Biochemist: The target is a 2Fe-2S ferredoxin-type domain-containing protein from Gammaproteobacteria: MSSNEKFVRIDVVDVGAIHAPSDKTILSALEAADVHIHYHCREGFCGACRSKLIEGEVEYTTDPLAFIDDDEILPCCCVAKCPLTIKVPL

The starting design is a 71-residue minibinder: GPSYSRETIARLIRAIFKRRGATTPEEIEELYREIYDAVQAEVEAGRNPEQGEKLLEVLREVYEELVREAQ

Computed backbone of the complex, before any changes:
Amino acid sequence: MSSNEKFVRIDVVDVGAIHAPSDKTILSALEAADVHIHYHCREGFCGACRSKLIEGEVEYTTDPLAFIDDDEILPCCCVAKCPLTIKVPL
Amino acid sequence: GPSYSRETIARLIRAIFKRRGATTPEEIEELYREIYDAVQAEVEAGRNPEQGEKLLEVLREVYEELVREAQ
Repeated sequence: MSSNEKFVRIDVVDVGAIHAPSDKTILSALEAADVHIHYHCREGFCGACRSKLIEGEVEYTTDPLAFIDDDEILPCCCVAKCPLTIKVPL
Repeated sequence: GPSYSRETIARLIRAIFKRRGATTPEEIEELYREIYDAVQAEVEAGRNPEQGEKLLEVLREVYEELVREAQ
């Protein structure tokens, strides 16, 4: 295991907790943990992965083209900066 | 969500094309239509109505530039 890896806890409402590598997108971390999430473009323009951010902060690694309200995130474009609580789309 | 300048929109659009590796005119047109349809769906859903038309206008401009560059 690389000494440079850091993990961040993500509580997914109605699913459970996962531990996401701090340098991987939240979408990738959810997929690696077998949490089902809808996505389409993975590029931030379609909004299919749009999720609610209930608690915590994210950092965007790709600036999204799609519109995001203050309580929303696009997991395909961001990483967790601190422990999160999120609700993924139905 | 943020209101992007036309310059920022163009930069983001070109980055999408670069990451997807769309290099032939056919690949460029296919990705253009995919992005166009996604933005249009957001506008029709009432998300980003004022910025959506600006996004589509800049998208068309970037598409035309990319096609010319690919020929």

Where do they meet?

Structural biologist: On the target's loops, around His40 to Arg50 and Asp63 to Glu72. The binder's helices cover target Phe45 and Leu65, while its loops reach target Arg50, Phe67 and Ile68. Every structure and effect here comes from computation rather than measurement.

Biochemist: I can only afford mutations that improve binding. Does Ile16 to Asn with Arg47 to His qualify?

Structural biologist: It doesn't; predicted binding goes down. Ile16, in helix 1, rests on target Phe45, and loop residue Arg47 forms a salt bridge with target Glu72. The candidate has no reliable placement. A polar Asn may suit the aromatic ring poorly, but either mutation could be responsible.

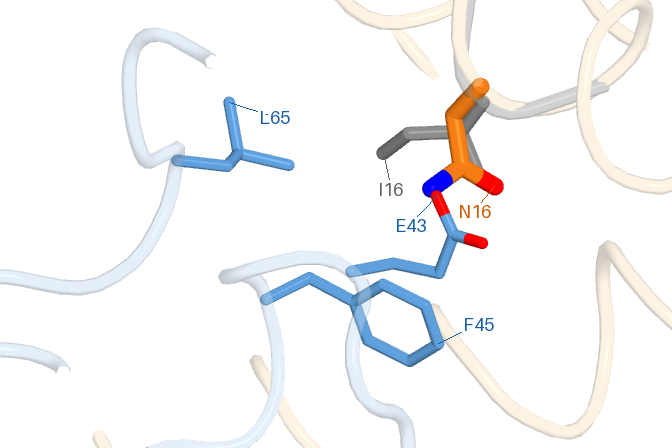
Ile16 to Asn overlaid on the earlier pose, with the old side chain gray, the new one orange, and target Glu43, Phe45 and Leu65 blue. These views use one predicted model apiece and draw its polar contacts as dashes; the description keeps to bonds found in a majority of the models.

Biochemist: How does Ala38 to Leu affect affinity?

Structural biologist: Predicted affinity decreases. Ala38, in helix 2, lies against target Phe45 and Cys46. With Leu, the binder's position is uncertain, so the contacts offer no explanation.

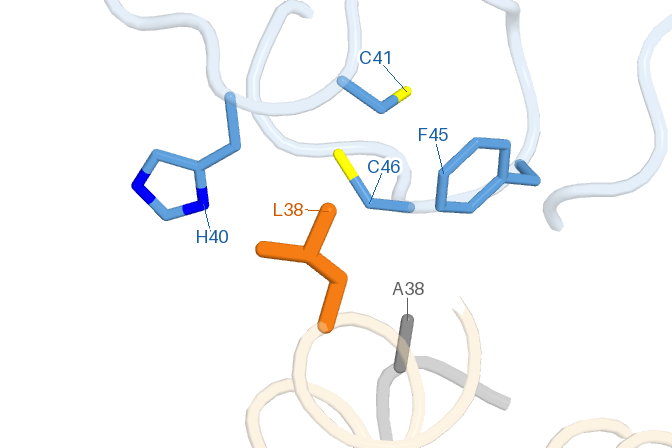
Ala38 to Leu, with target His40, Cys41, Phe45 and Cys46.

Biochemist: What would you anticipate from Leu12 to Phe with Glu34 to Asp?

Structural biologist: A large predicted decline. Leu12 in helix 1 contacts target Asp63 and Leu65, and Glu34 in helix 2 contacts target Phe45. No dependable complex emerges. Phe may crowd its site, or the shorter Asp may lose reach.

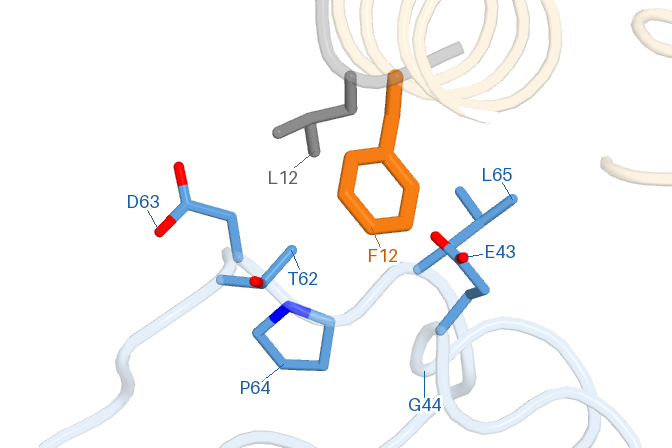
Leu12 to Phe, with target Asp63, Pro64, Leu65 and nearby residues.

Biochemist: Is Arg19 to Gln with Ala38 to Leu affinity-enhancing, reducing or neutral?

Structural biologist: Affinity-reducing, as modelled. Arg19, in helix 1, only grazes target Glu43 and Thr62, and the new contacts are uncertain. Removing its charge doesn't rescue Leu38.

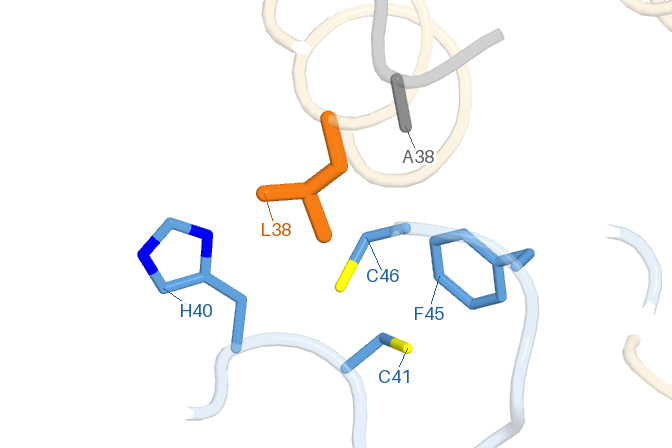
Ala38 to Leu beside target His40, Cys41, Phe45 and Cys46.

Biochemist: Does Ala38 to Leu with Asn48 to His earn a place in my budget?

Structural biologist: It does; predicted binding goes up, and both are carried forward. Leu38 keeps target Phe45 and reaches His40 and Cys41. In the binder's loop, His48 retains Asn's contact with target Phe67, lies against Arg50 and hydrogen-bonds to Glu72. Elsewhere, binder Gln51 gains target Phe67, while binder Arg20, Glu34 and Arg47 lose some packing. Since Leu38 alone fares worse, His48 makes the difference here, perhaps by anchoring the binder with a ring that both packs and hydrogen-bonds.

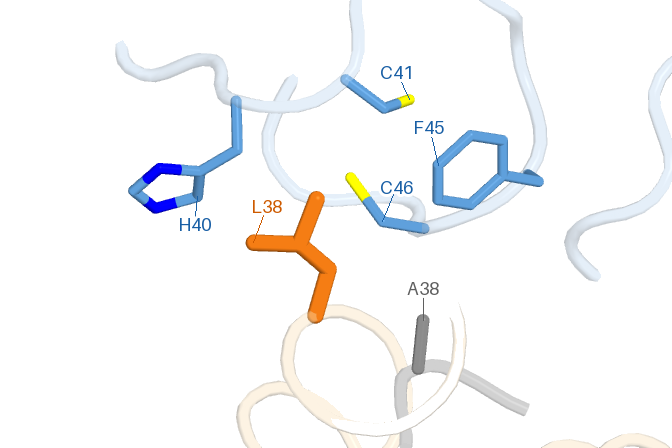
Ala38 to Leu, shown with target His40, Cys41, Phe45 and Cys46.

Biochemist: On that background, evaluate Ile9 to Phe with His48 to Gln.

Structural biologist: Computed affinity decreases sharply. Ile9, in helix 1, touches target Leu65, and His48 spans target Arg50, Phe67 and Glu72. The candidate can't be placed with confidence. Gln can hydrogen-bond but lacks a ring, and Phe may be too bulky; either could matter.

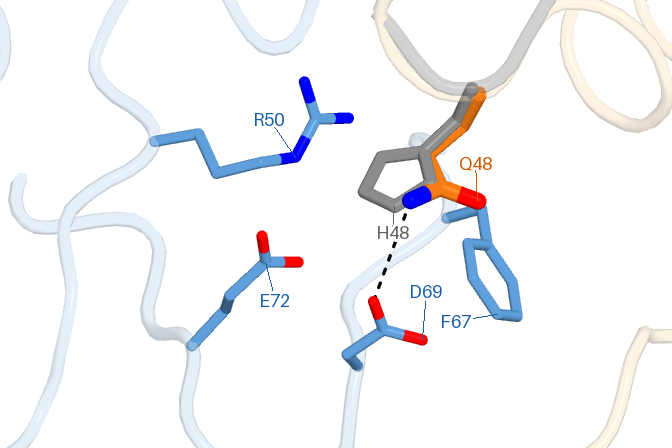
His48 to Gln, with target Arg50, Phe67, Asp69 and Glu72.

Biochemist: What do you expect from Arg47 to Asp with His48 to Glu?

Structural biologist: A steep decline in predicted binding. Arg47 sits near target Arg50, a like charge, so reversal might seem helpful. But no convincing pose results, possibly because the acidic pair repels target Asp69 and Glu72 while also giving up the histidine's contacts.

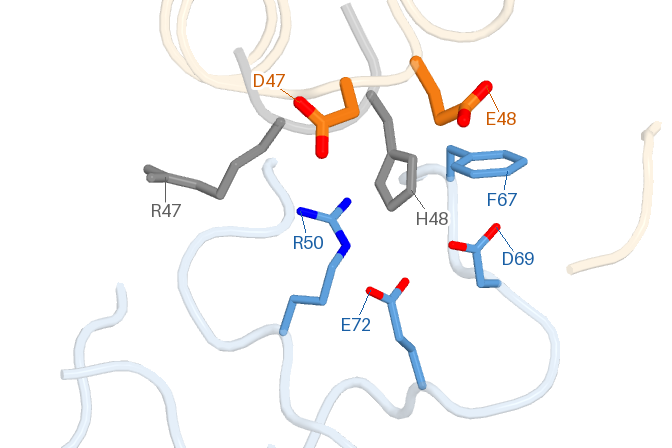
His48 to Glu and Arg47 to Asp, with target Arg50, Phe67, Asp69 and Glu72.

Biochemist: How would you categorise Gly1 to His?

Structural biologist: Affinity-reducing, by prediction. The binder's terminal Gly makes backbone hydrogen bonds to target Ile68, Asp69 and Asp70. His leans on Ile68 but keeps only the Asp70 bond. Glycine's flexibility probably helps the backbones pair.

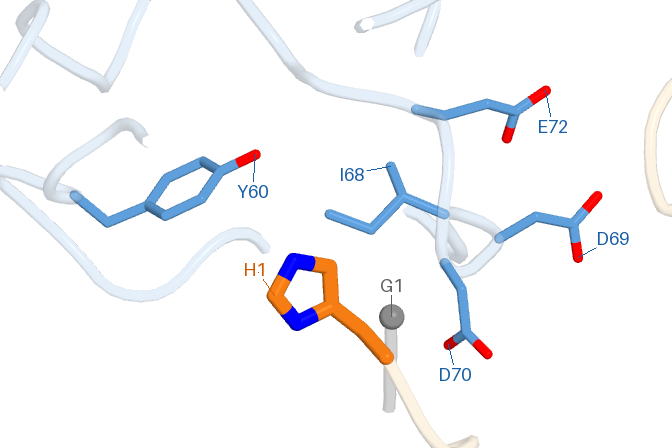
Gly1 to His, with target Ile68, Asp69, Asp70 and nearby residues.

Biochemist: Is Pro2 to Gly worth paying for?

Structural biologist: No; predicted binding is about flat, so Pro stays. Either residue in this loop merely brushes target Phe67 and Ile68, apparently leaving little to lose.

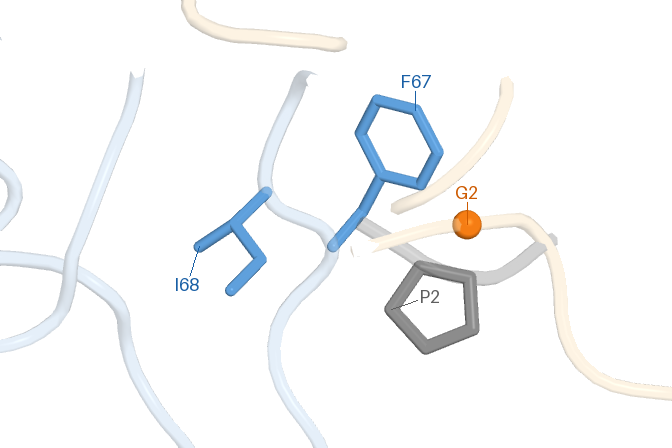
Pro2 to Gly, with target Phe67 and Ile68.

Biochemist: What is the effect of Tyr4 to Gln with Glu53 to Arg?

Structural biologist: Predicted affinity increases, and both join the best design so far. Loop residue Gln4 preserves Tyr's hydrogen bond to the backbone of target Pro64 but gives up target Leu65, which binder Ile16 now contacts. Position 53, in helix 3, has no consistent contact either way. Neither mutation can be credited alone.

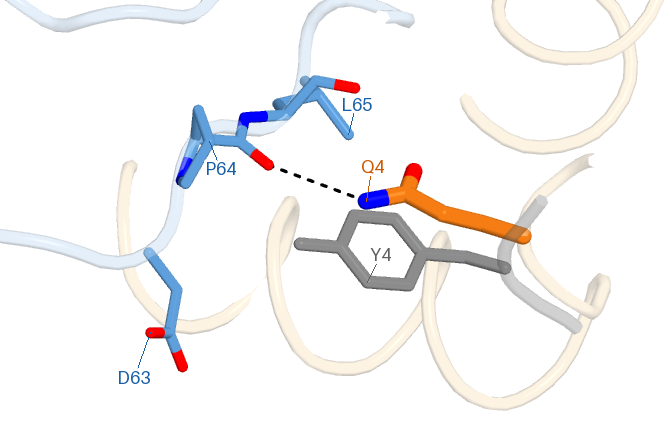
Tyr4 to Gln, with target Asp63, Pro64 and Leu65.

Biochemist: What outcome would you anticipate for Pro2 to Tyr?

Structural biologist: A decline in modelled binding. Both side chains only skim target Phe67, so the contacts don't explain it.

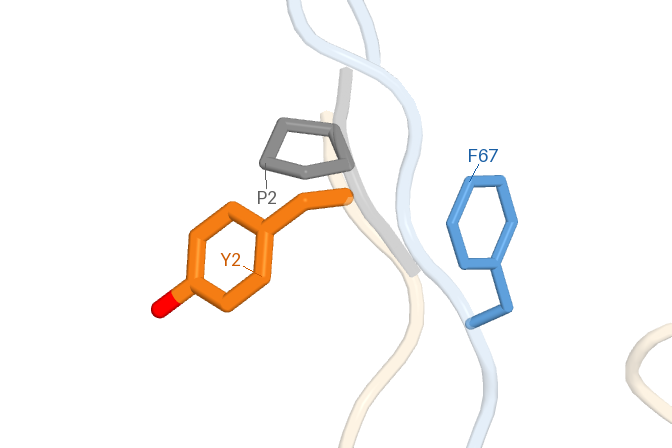
Pro2 to Tyr, with target Phe67.

Biochemist: Classify His48 to Met with Gln51 to Glu.

Structural biologist: Strongly affinity-reducing, in the prediction. His48 and Gln51, in helix 3, both lie against target Phe67, and the candidate has no trustworthy pose. Met can't reproduce the hydrogen bond to target Glu72, a plausible cause, though this pair alone doesn't establish it.

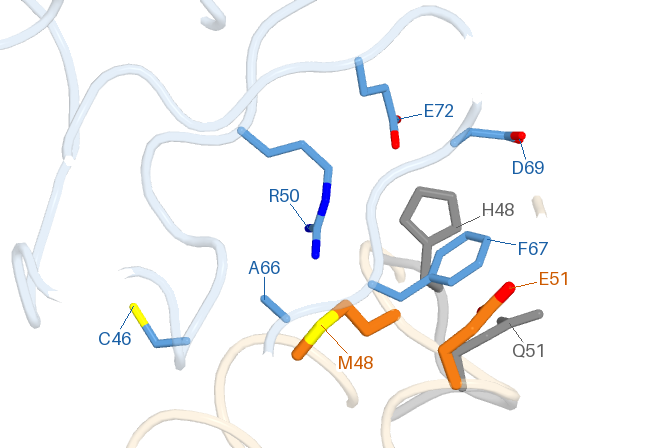
His48 to Met and Gln51 to Glu overlaid on the earlier pose, with target residues including Arg50, Phe67 and Glu72.

Biochemist: Does Glu34 to Ile with Ile35 to Arg qualify for my budget?

Structural biologist: It doesn't; predicted binding falls a long way. In helix 2, Glu34 now only grazes target Phe45, while Ile35 sits against it. The new arrangement is uncertain, but putting a charge into that hydrophobic contact may be costly.

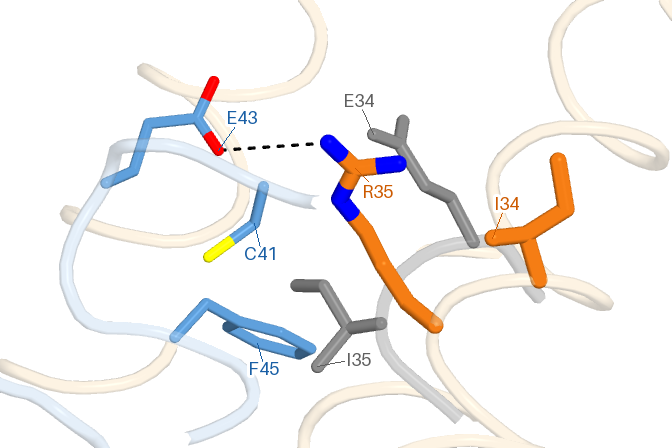
Ile35 to Arg and Glu34 to Ile, with target Cys41, Glu43 and Phe45.

Biochemist: Evaluate Gln51 to Glu by itself.

Structural biologist: Computed affinity increases, and Glu51 is kept. It contacts target Phe67 as Gln does, and binder Gly1 gains a backbone hydrogen bond with target Ile68. Why the charge helps is unclear, but the result points to Met48 as the problem in the earlier pair.

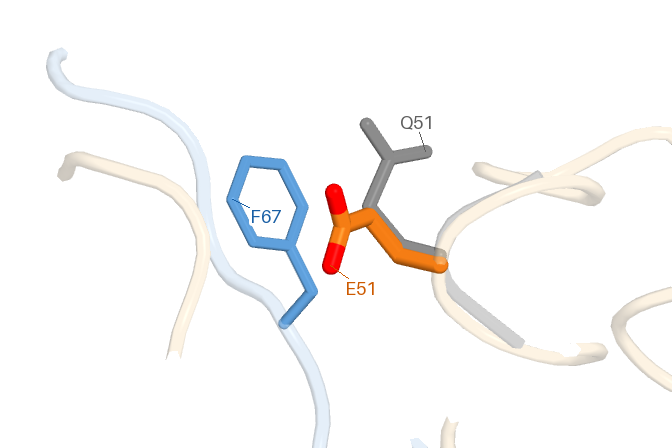
Gln51 to Glu, with target Phe67.

Biochemist: What would you expect from Leu38 to Ala?

Structural biologist: A large predicted decline. Ala retains target Phe45 and Cys46 but loses His40 and Cys41. Leucine's extra reach appears valuable in this design, although it is unfavorable in the starting one. A side chain's worth can depend on the rest of the interface.

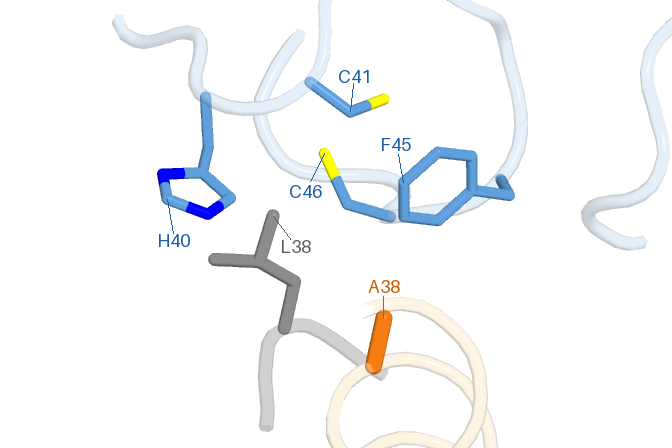
Leu38 to Ala, with target His40, Cys41, Phe45 and Cys46.

Biochemist: Which category fits Glu30 to Ala with Leu55 to Thr?

Structural biologist: Affinity-enhancing, as computed, so both enter the best design so far. Position 30, in helix 2, makes no lasting target contact before or after. In helix 3, the smaller, more polar Thr55 touches target Leu65 as Leu does. The contacts reveal neither the reason nor which mutation helps.

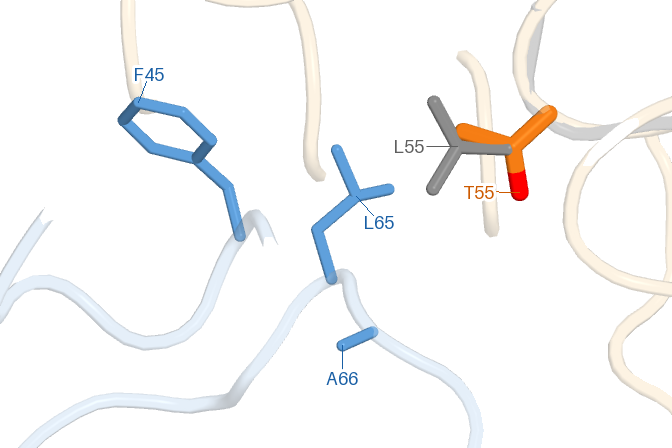
Leu55 to Thr, with target Phe45, Leu65 and Ala66.

Biochemist: Should I spend on Glu44 to Asp with His48 to Asn?

Structural biologist: No; predicted binding drops sharply. Position 44, in helix 2, has no stable contact either way. Asn48 keeps target Phe67 but loses Arg50 and Glu72, and binder Gly1 loses its bond to target Ile68. Losing histidine is the likelier cause, consistent with the other replacements there.

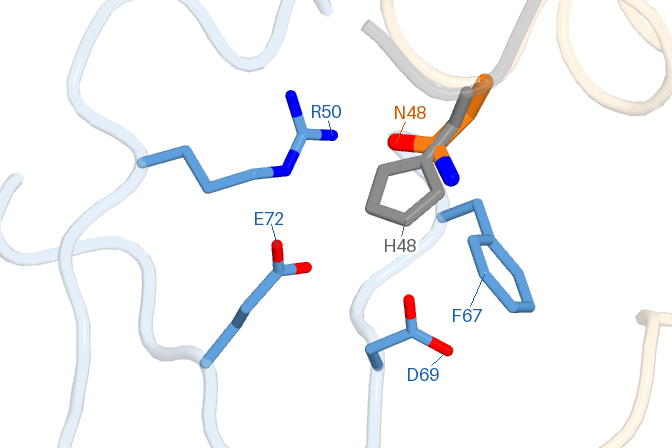
His48 to Asn, with target Arg50, Phe67, Asp69 and Glu72.

Biochemist: How does Leu12 to Tyr with Thr55 to Ile affect affinity?

Structural biologist: Predicted affinity decreases greatly. Tyr12 keeps target Asp63 and Leu65 and adds Pro64, while Ile55 still meets target Leu65. More contact needn't mean a better fit. Both candidates with an aromatic residue at 12 fare badly, suggesting limited room, though neither isolates that mutation.

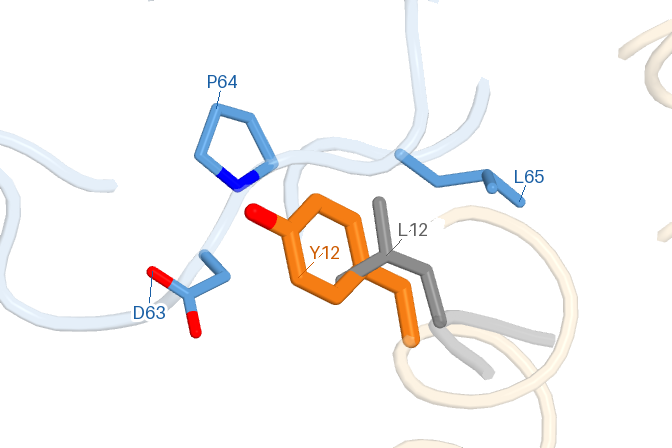
Leu12 to Tyr, with target Asp63, Pro64 and Leu65.

Biochemist: Which design is best overall?

Structural biologist: The one combining Tyr4 to Gln, Glu30 to Ala, Ala38 to Leu, Asn48 to His, Gln51 to Glu, Glu53 to Arg and Leu55 to Thr. It has a confidently modelled interface and is predicted to bind far better than the start: GPSQSRETIARLIRAIFKRRGATTPEEIEALYREIYDLVQAEVEAGRHPEEGRKTLEVLREVYEELVREAQ

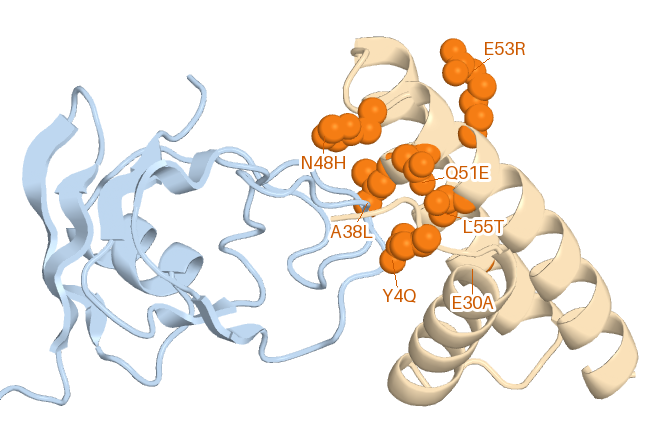
The final complex, with the target pale blue, the binder pale orange, and side chains that differ from the start as orange spheres.

Biochemist: So what does this target want from a binder?

Structural biologist: The predictions favor aliphatic cover for target Phe45 and Leu65, supplied by binder Leu12, Ile13, Ile16 and Ile35, with Thr55 alongside. They favor His48 against target Arg50, Phe67 and Glu72 and, with it present, Leu38 reaching target His40 and Cys41. They also prefer binder Glu51 beside target Phe67, and Gly1 for backbone pairing with target Ile68. Around that core, binder Arg11 forms a salt bridge with target Asp63, as binder Arg19 and Arg20 do with target Glu43.

In the binder, they disfavor His at 1, Tyr at 2 and shrinking Leu38 once His48 is in place. On evidence from paired mutations only, they also argue against replacing His48, aromatic rings at 12, and polar or charged side chains at 16 and 35.